# Editing a nanobody against a clostridial Hpt domain protein

The starting design is a nanobody (VHH) that sits against a mostly helical face of an Hpt domain-containing protein from Clostridia, using all three CDR loops and part of its framework. Every structure and binding outcome here is computed, and none comes from an experiment.

Target: MEKAKLTVAGVNLHSGMERFMNNEGLYETFLLKFPRDLNMERLRQALAEEEASLAFRVAHTLLGIAANLSMESLYEVLRPATEALREGNIALAKKLMPRVEEAYLLIIEALK

Starting nanobody: EVQLVESGGGLVQAGGSLRLSCVASGIDIDVHIIAWYRQPPGNERDWVATIFQDIIDYADSVKGRFTVSRDNAKNTLYLQMNSLEPEDTATYYCWDQPNMIWGQGTLVTVSS

Numbering runs sequentially along each chain, without an antibody scheme. CDR1 meets target F20, H60, T61 and N68, while CDR2 covers target L26, F30, K33 and I65. CDR3 lies around target R19, F20 and N68, and binder Y37, W95 and W102 gather around M21 in a target loop. Each round is compared with the baseline, meaning the best design so far.

## Round 1: V31P+T50P

V31P+T50P comes out far behind in the prediction and is dropped. Binder V31 touches target H60 and T61 and hydrogen-bonds through its backbone to N68, while binder T50 rests against target F30. The variant cannot be placed reliably. Proline restricts the backbone and removes its amide hydrogen, so either edit could distort the binding surface.

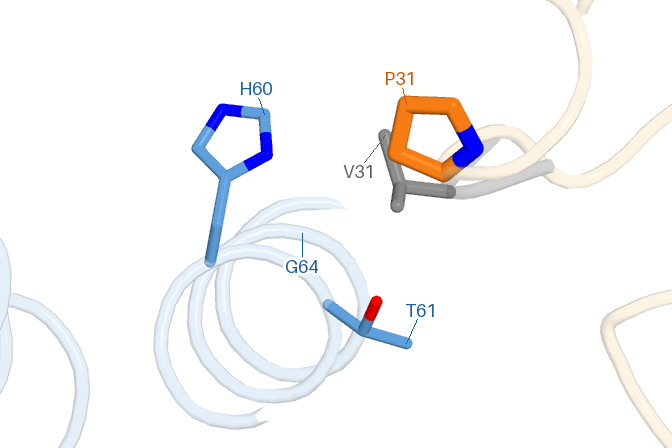
V31P near target H60, T61 and G64, with the old side chain gray, the new one orange and target residues blue. Only one of the repeated predictions is pictured each time, with dashes for its possible hydrogen bonds; the text counts only contacts that most of the models share.

## Round 2: Q97G

Q97G is predicted to bind more weakly, so the baseline stands. The glutamine lies against target R19, F20 and N68 and hydrogen-bonds to the N68 backbone. Glycine has no side chain to do this, which may matter in the starting design, although the variant's pose is too uncertain to tell.

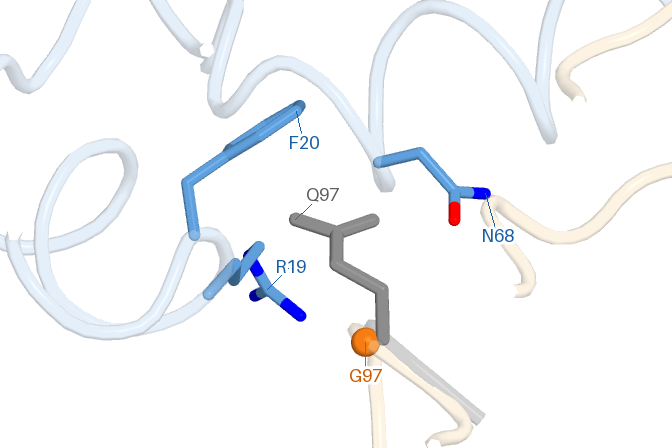
Q97G beside target R19, F20 and N68.

## Round 3: V31F+I33L+I55T

V31F+I33L+I55T is predicted to be neutral and is not kept. Binder F31 still meets target H60 and T61 but loses the backbone bond to N68. Binder L33 adds target F30 to its F20 and N68 contacts, while binder T55 gives up F30 and keeps K33. Nearby, binder Q53 reaches target T61, and binder D57 trades target L26 for F30 and a salt bridge with K33. The gains and losses plausibly cancel.

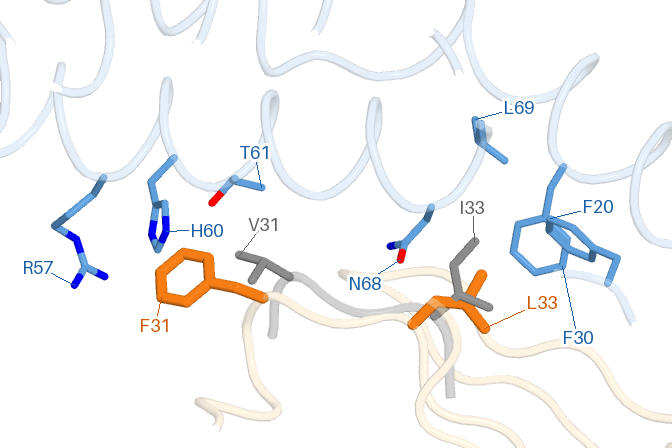
V31F and I33L among target F20, F30, H60, T61 and N68.

## Round 4: I55T

I55T alone is disfavored by the calculation and discarded. The isoleucine covers target F30 and K33, and the smaller, more polar threonine yields no dependable pose. Its companions in round 3 apparently offset a cost.

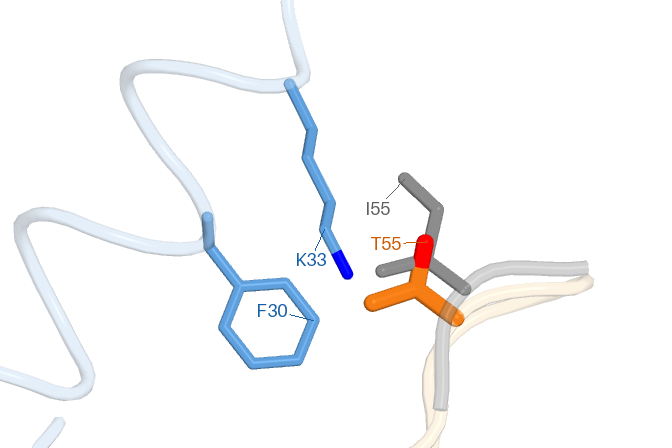
I55T next to target F30 and K33.

## Round 5: H32Y+Q97Y

With H32Y+Q97Y the modelled interface deteriorates, and neither edit is kept. Binder H32 only grazes target N68, whereas binder Q97 sits among target R19, F20 and N68. A tyrosine ring might crowd that spot, but the placement is unresolved and either edit could be responsible.

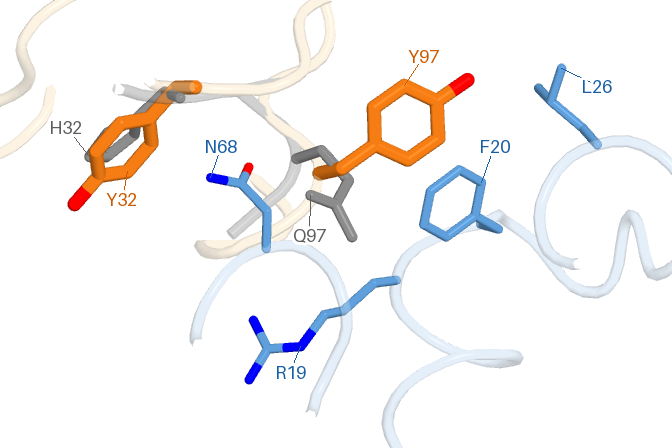
H32Y and Q97Y with target R19, F20, L26 and N68.

## Round 6: P98L

P98L comes out level in the prediction, leaving the baseline unchanged. Leucine preserves the backbone hydrogen bond to target R19 and shifts its contact from target N68 to A67, which looks like an even trade.

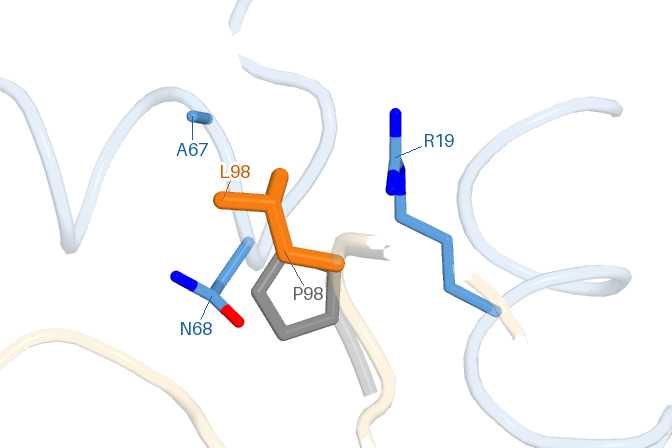
P98L alongside target R19, A67 and N68.

## Round 7: H32R+I55Q

H32R+I55Q is predicted to be deleterious and is set aside. Arginine adds a charge where histidine only brushes target N68, and glutamine replaces a hydrophobic neighbor of target F30 and K33. The added polarity may suit this patch poorly, but there is no trustworthy pose to check.

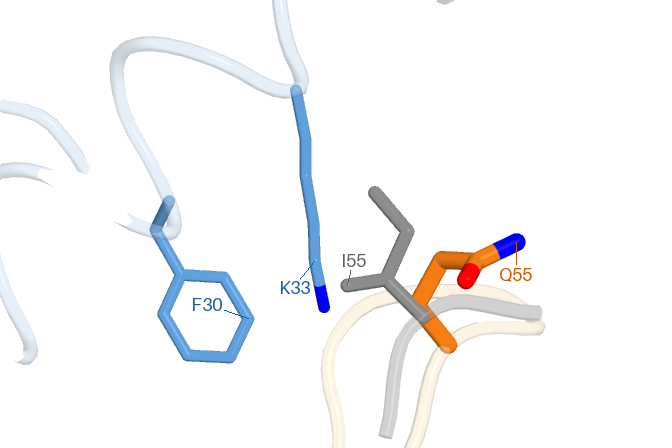
I55Q near target F30 and K33.

## Round 8: T50L+F52W+I55V

T50L+F52W+I55V comes out behind in the prediction, so the starting design remains the baseline. Binder T50 and I55 share target F30, and binder F52 meets target I65. Enlarging two side chains while trimming a third may spoil the fit of CDR2, though the new contacts cannot be assigned.

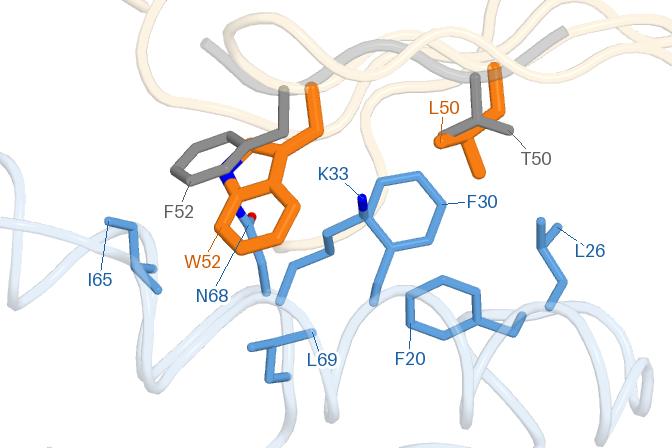
T50L and F52W amid target L26, F30, I65, N68 and L69.

## Round 9: I33L+F52L+D57E

I33L+F52L+D57E is predicted to bind more tightly and becomes the baseline. Binder L33 retains target F20 and N68 and adds a backbone hydrogen bond to N68. Binder L52 touches target F30, N68 and L69 in place of I65, which binder Q53 picks up along with T61.

Where binder D57 meets only target L26, E57 also reaches T29 and F30 and forms a salt bridge with target K33. Glutamate's extra methylene plausibly lets it span both the hydrophobic patch and the lysine, but the gain belongs to all three edits together.

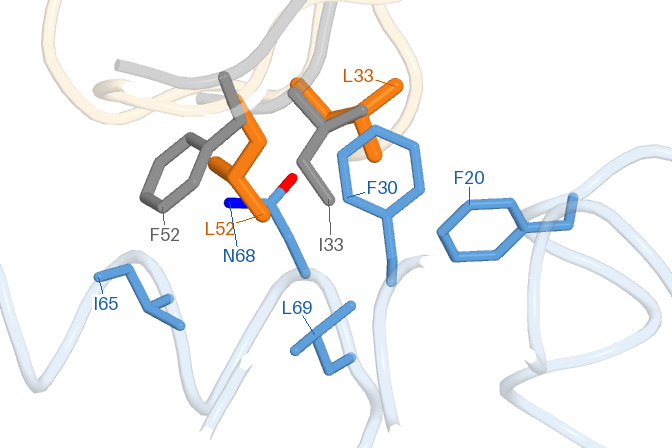
I33L and F52L against target F20, F30, I65, N68 and L69.

## Round 10: L33E+W95H+Q97I

L33E+W95H+Q97I is strongly disfavored by the calculation and is dropped. The edits put a charge beside target F20, shrink the ring against target M21 and remove a side-chain hydrogen bond to target N68. Burying an unpaired carboxylate is generally costly, but without a credible pose that is only one candidate cause.

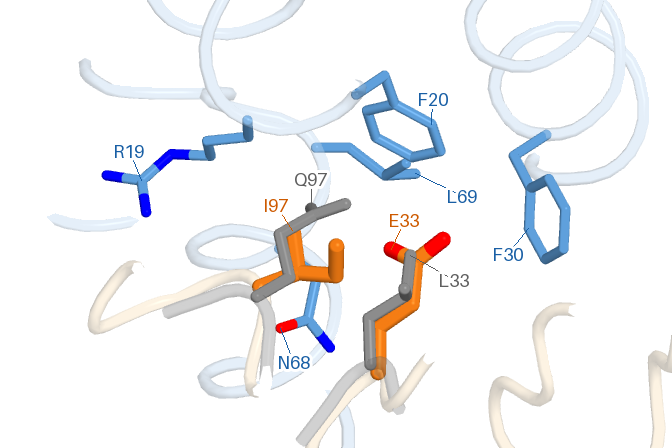
L33E and Q97I near target R19, F20, F30 and N68.

## Round 11: E57R

E57R is predicted to bind much more weakly, so glutamate stays. Arginine still touches target L26, T29 and F30, but the salt bridge with target K33 gives way to two positive charges close together. Because this single edit keeps the same neighbors, charge is the likely explanation.

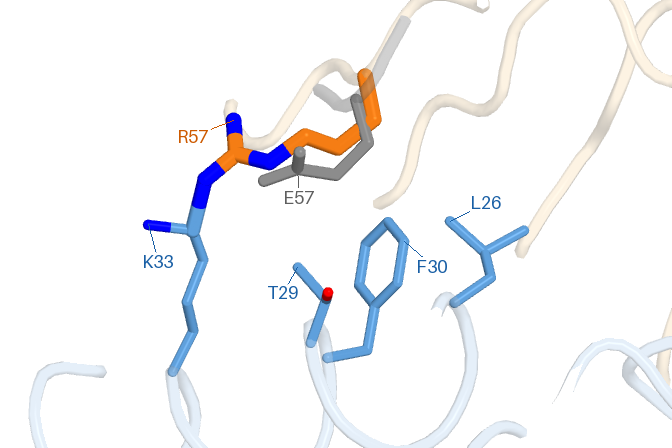
E57R with target L26, T29, F30 and K33.

## Round 12: L33Y+L52Q+I55V

Under L33Y+L52Q+I55V the modelled interface deteriorates sharply, and the baseline holds. The two binder leucines together cover target F20, F30, N68 and L69, with binder I55 against target F30 and K33. Extra bulk and polarity may disrupt this largely hydrophobic cluster, although the variant's position is uncertain.

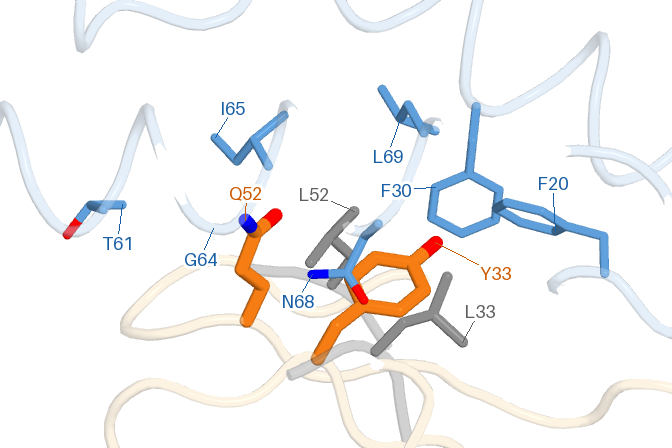
L33Y and L52Q among target F20, F30, I65, N68 and L69.

## Round 13: D28V

D28V is predicted to be neutral and is not adopted. The aspartate only skims target H60 and the valine makes no consistent contact, as expected of a peripheral position.

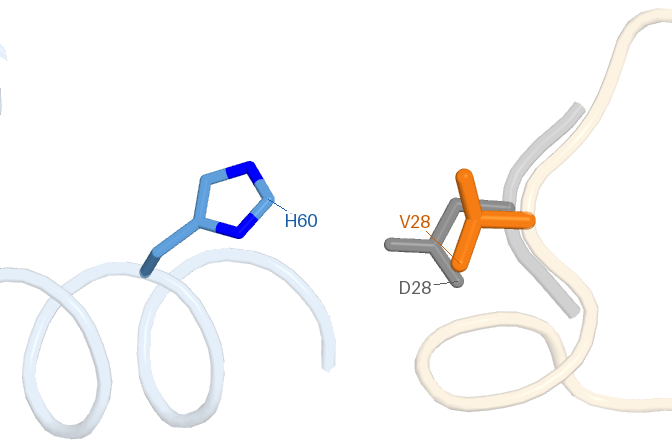
D28V beside target H60.

## Round 14: Q97G

Q97G comes out far ahead in the prediction and joins the baseline. Glutamine's contacts with target R19 and F20 and its hydrogen bond to the N68 backbone give way to a glancing touch on R19, so the contacts do not explain the gain.

The same edit is disfavored in round 2, before I33L+F52L+D57E. Perhaps glycine's small size or flexibility helps CDR3 settle only once the neighboring loops have changed.

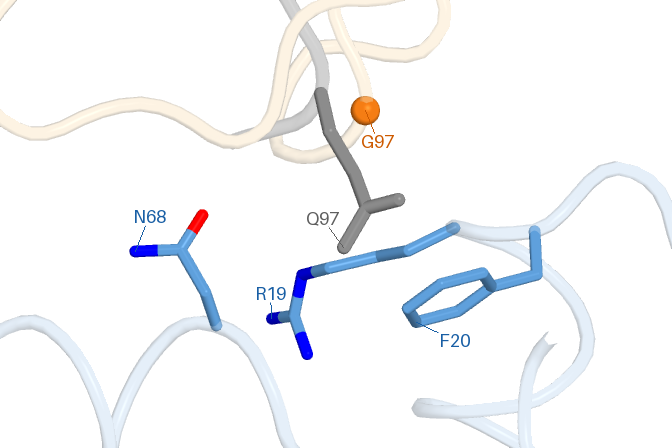
Q97G with target R19, F20 and N68.

## Round 15: I55T+P98L

I55T+P98L is favored by the calculation and carried forward. Binder T55 retains isoleucine's contacts with target F30 and K33. Binder P98 hardly reaches target R19 and N68, whereas L98 lies against A67 and N68 and makes a backbone hydrogen bond to R19.

Target R19 also gains a backbone bond from binder G97 and contacts with binder W95 and M100, while binder Q53 loses target T61. This suggests a better seated CDR3, though neither edit is tested alone on this baseline.

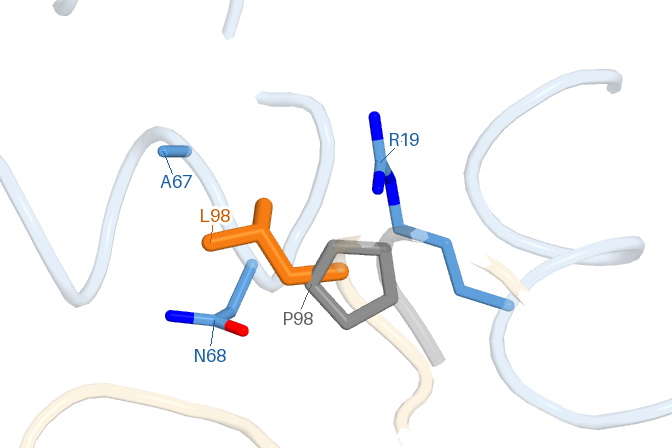
P98L next to target R19, A67 and N68.

## Round 16: V31F+M100R

With V31F+M100R the modelled interface improves, and both edits enter the baseline. By now binder V31 offers only its backbone bond to target N68. F31 keeps that bond and lays its larger side chain against target H60, L63 and G64, and binder Q53 regains target T61.

Binder M100 touches target E18 and R19, while R100 forms a salt bridge with E18 and a hydrogen bond to target S15. It also stays against the like-charged R19, a possible cost that the pair's new contacts appear to outweigh.

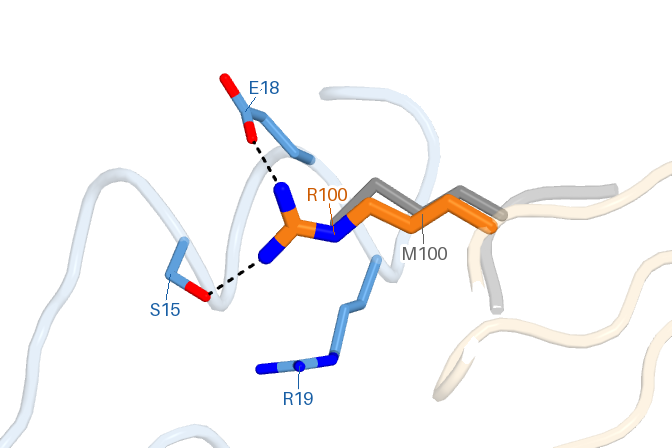
M100R near target S15, E18 and R19.

## Round 17: F31P+L52Q+G97A

F31P+L52Q+G97A is predicted to be strongly deleterious and is discarded. Binder P31 keeps target G64 and the N68 bond but exchanges H60 and L63 for T61. Binder Q52 swaps target L69 for I65 and hydrogen-bonds to N68, and binder Q53 gains a hydrogen bond to target N39.

Binder A97 adds a contact with target R19, yet binder W95 and R100 stop nestling against that residue, and binder L98 loses target N68. The new hydrogen bonds seem not to repay the lost packing, though no single edit can be blamed.

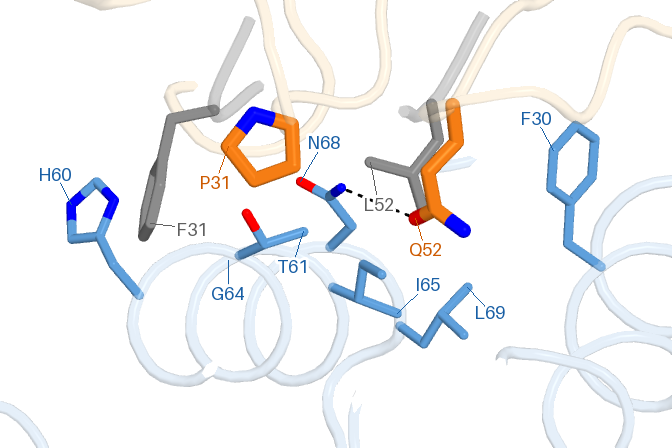
F31P and L52Q among target F30, H60, T61, G64, I65 and N68.

## The final design: V31F+I33L+F52L+I55T+D57E+Q97G+P98L+M100R

The best design overall is the baseline from round 16, which comes out far ahead of the start in the prediction and has a confidently modelled interface.

Final nanobody: EVQLVESGGGLVQAGGSLRLSCVASGIDIDFHLIAWYRQPPGNERDWVATILQDTIEYADSVKGRFTVSRDNAKNTLYLQMNSLEPEDTATYYCWDGLNRIWGQGTLVTVSS

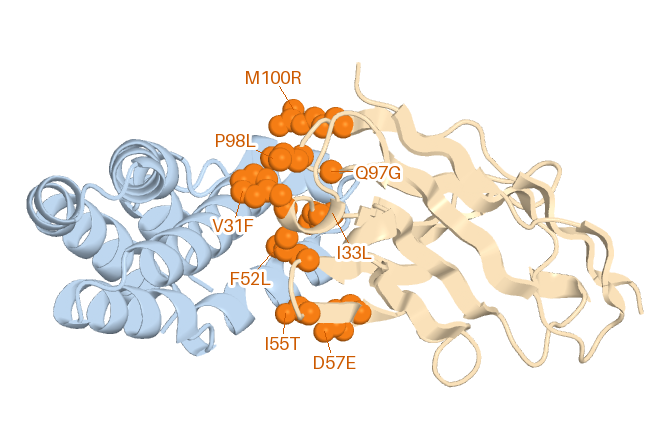
The final complex, with the target pale blue, the binder pale orange and side chains that differ from the start as orange spheres.

## What this target wants from a binder

The predictions favor medium-sized hydrophobic side chains over target F20, F30 and L69, supplied by leucines at binder positions 33 and 52. The clearest charge preference is at binder 57, where glutamate pairs with target K33. At the edges, an aromatic ring at binder 31 and an arginine at binder 100, facing target E18, are favored together.

The binder's backbone also carries the interface, bonding to target N68 from positions 31 and 33 and to target R19 from 97 and 98. Glycine at binder 97, and then leucine at 98 with threonine at 55, are favored on the remodelled interface, though none helps the starting design alone. Binder Y37, W95 and W102 surround target M21 in both the first and final designs, but their individual worth is untested.

Above all, the predictions argue against a positive charge at binder 57. Less certainly, since these edits come in groups, they disfavor proline at 31 or 50, charged or bulky residues at 33, glutamine or tryptophan at 52, and replacing glycine at 97 once the interface has settled around it.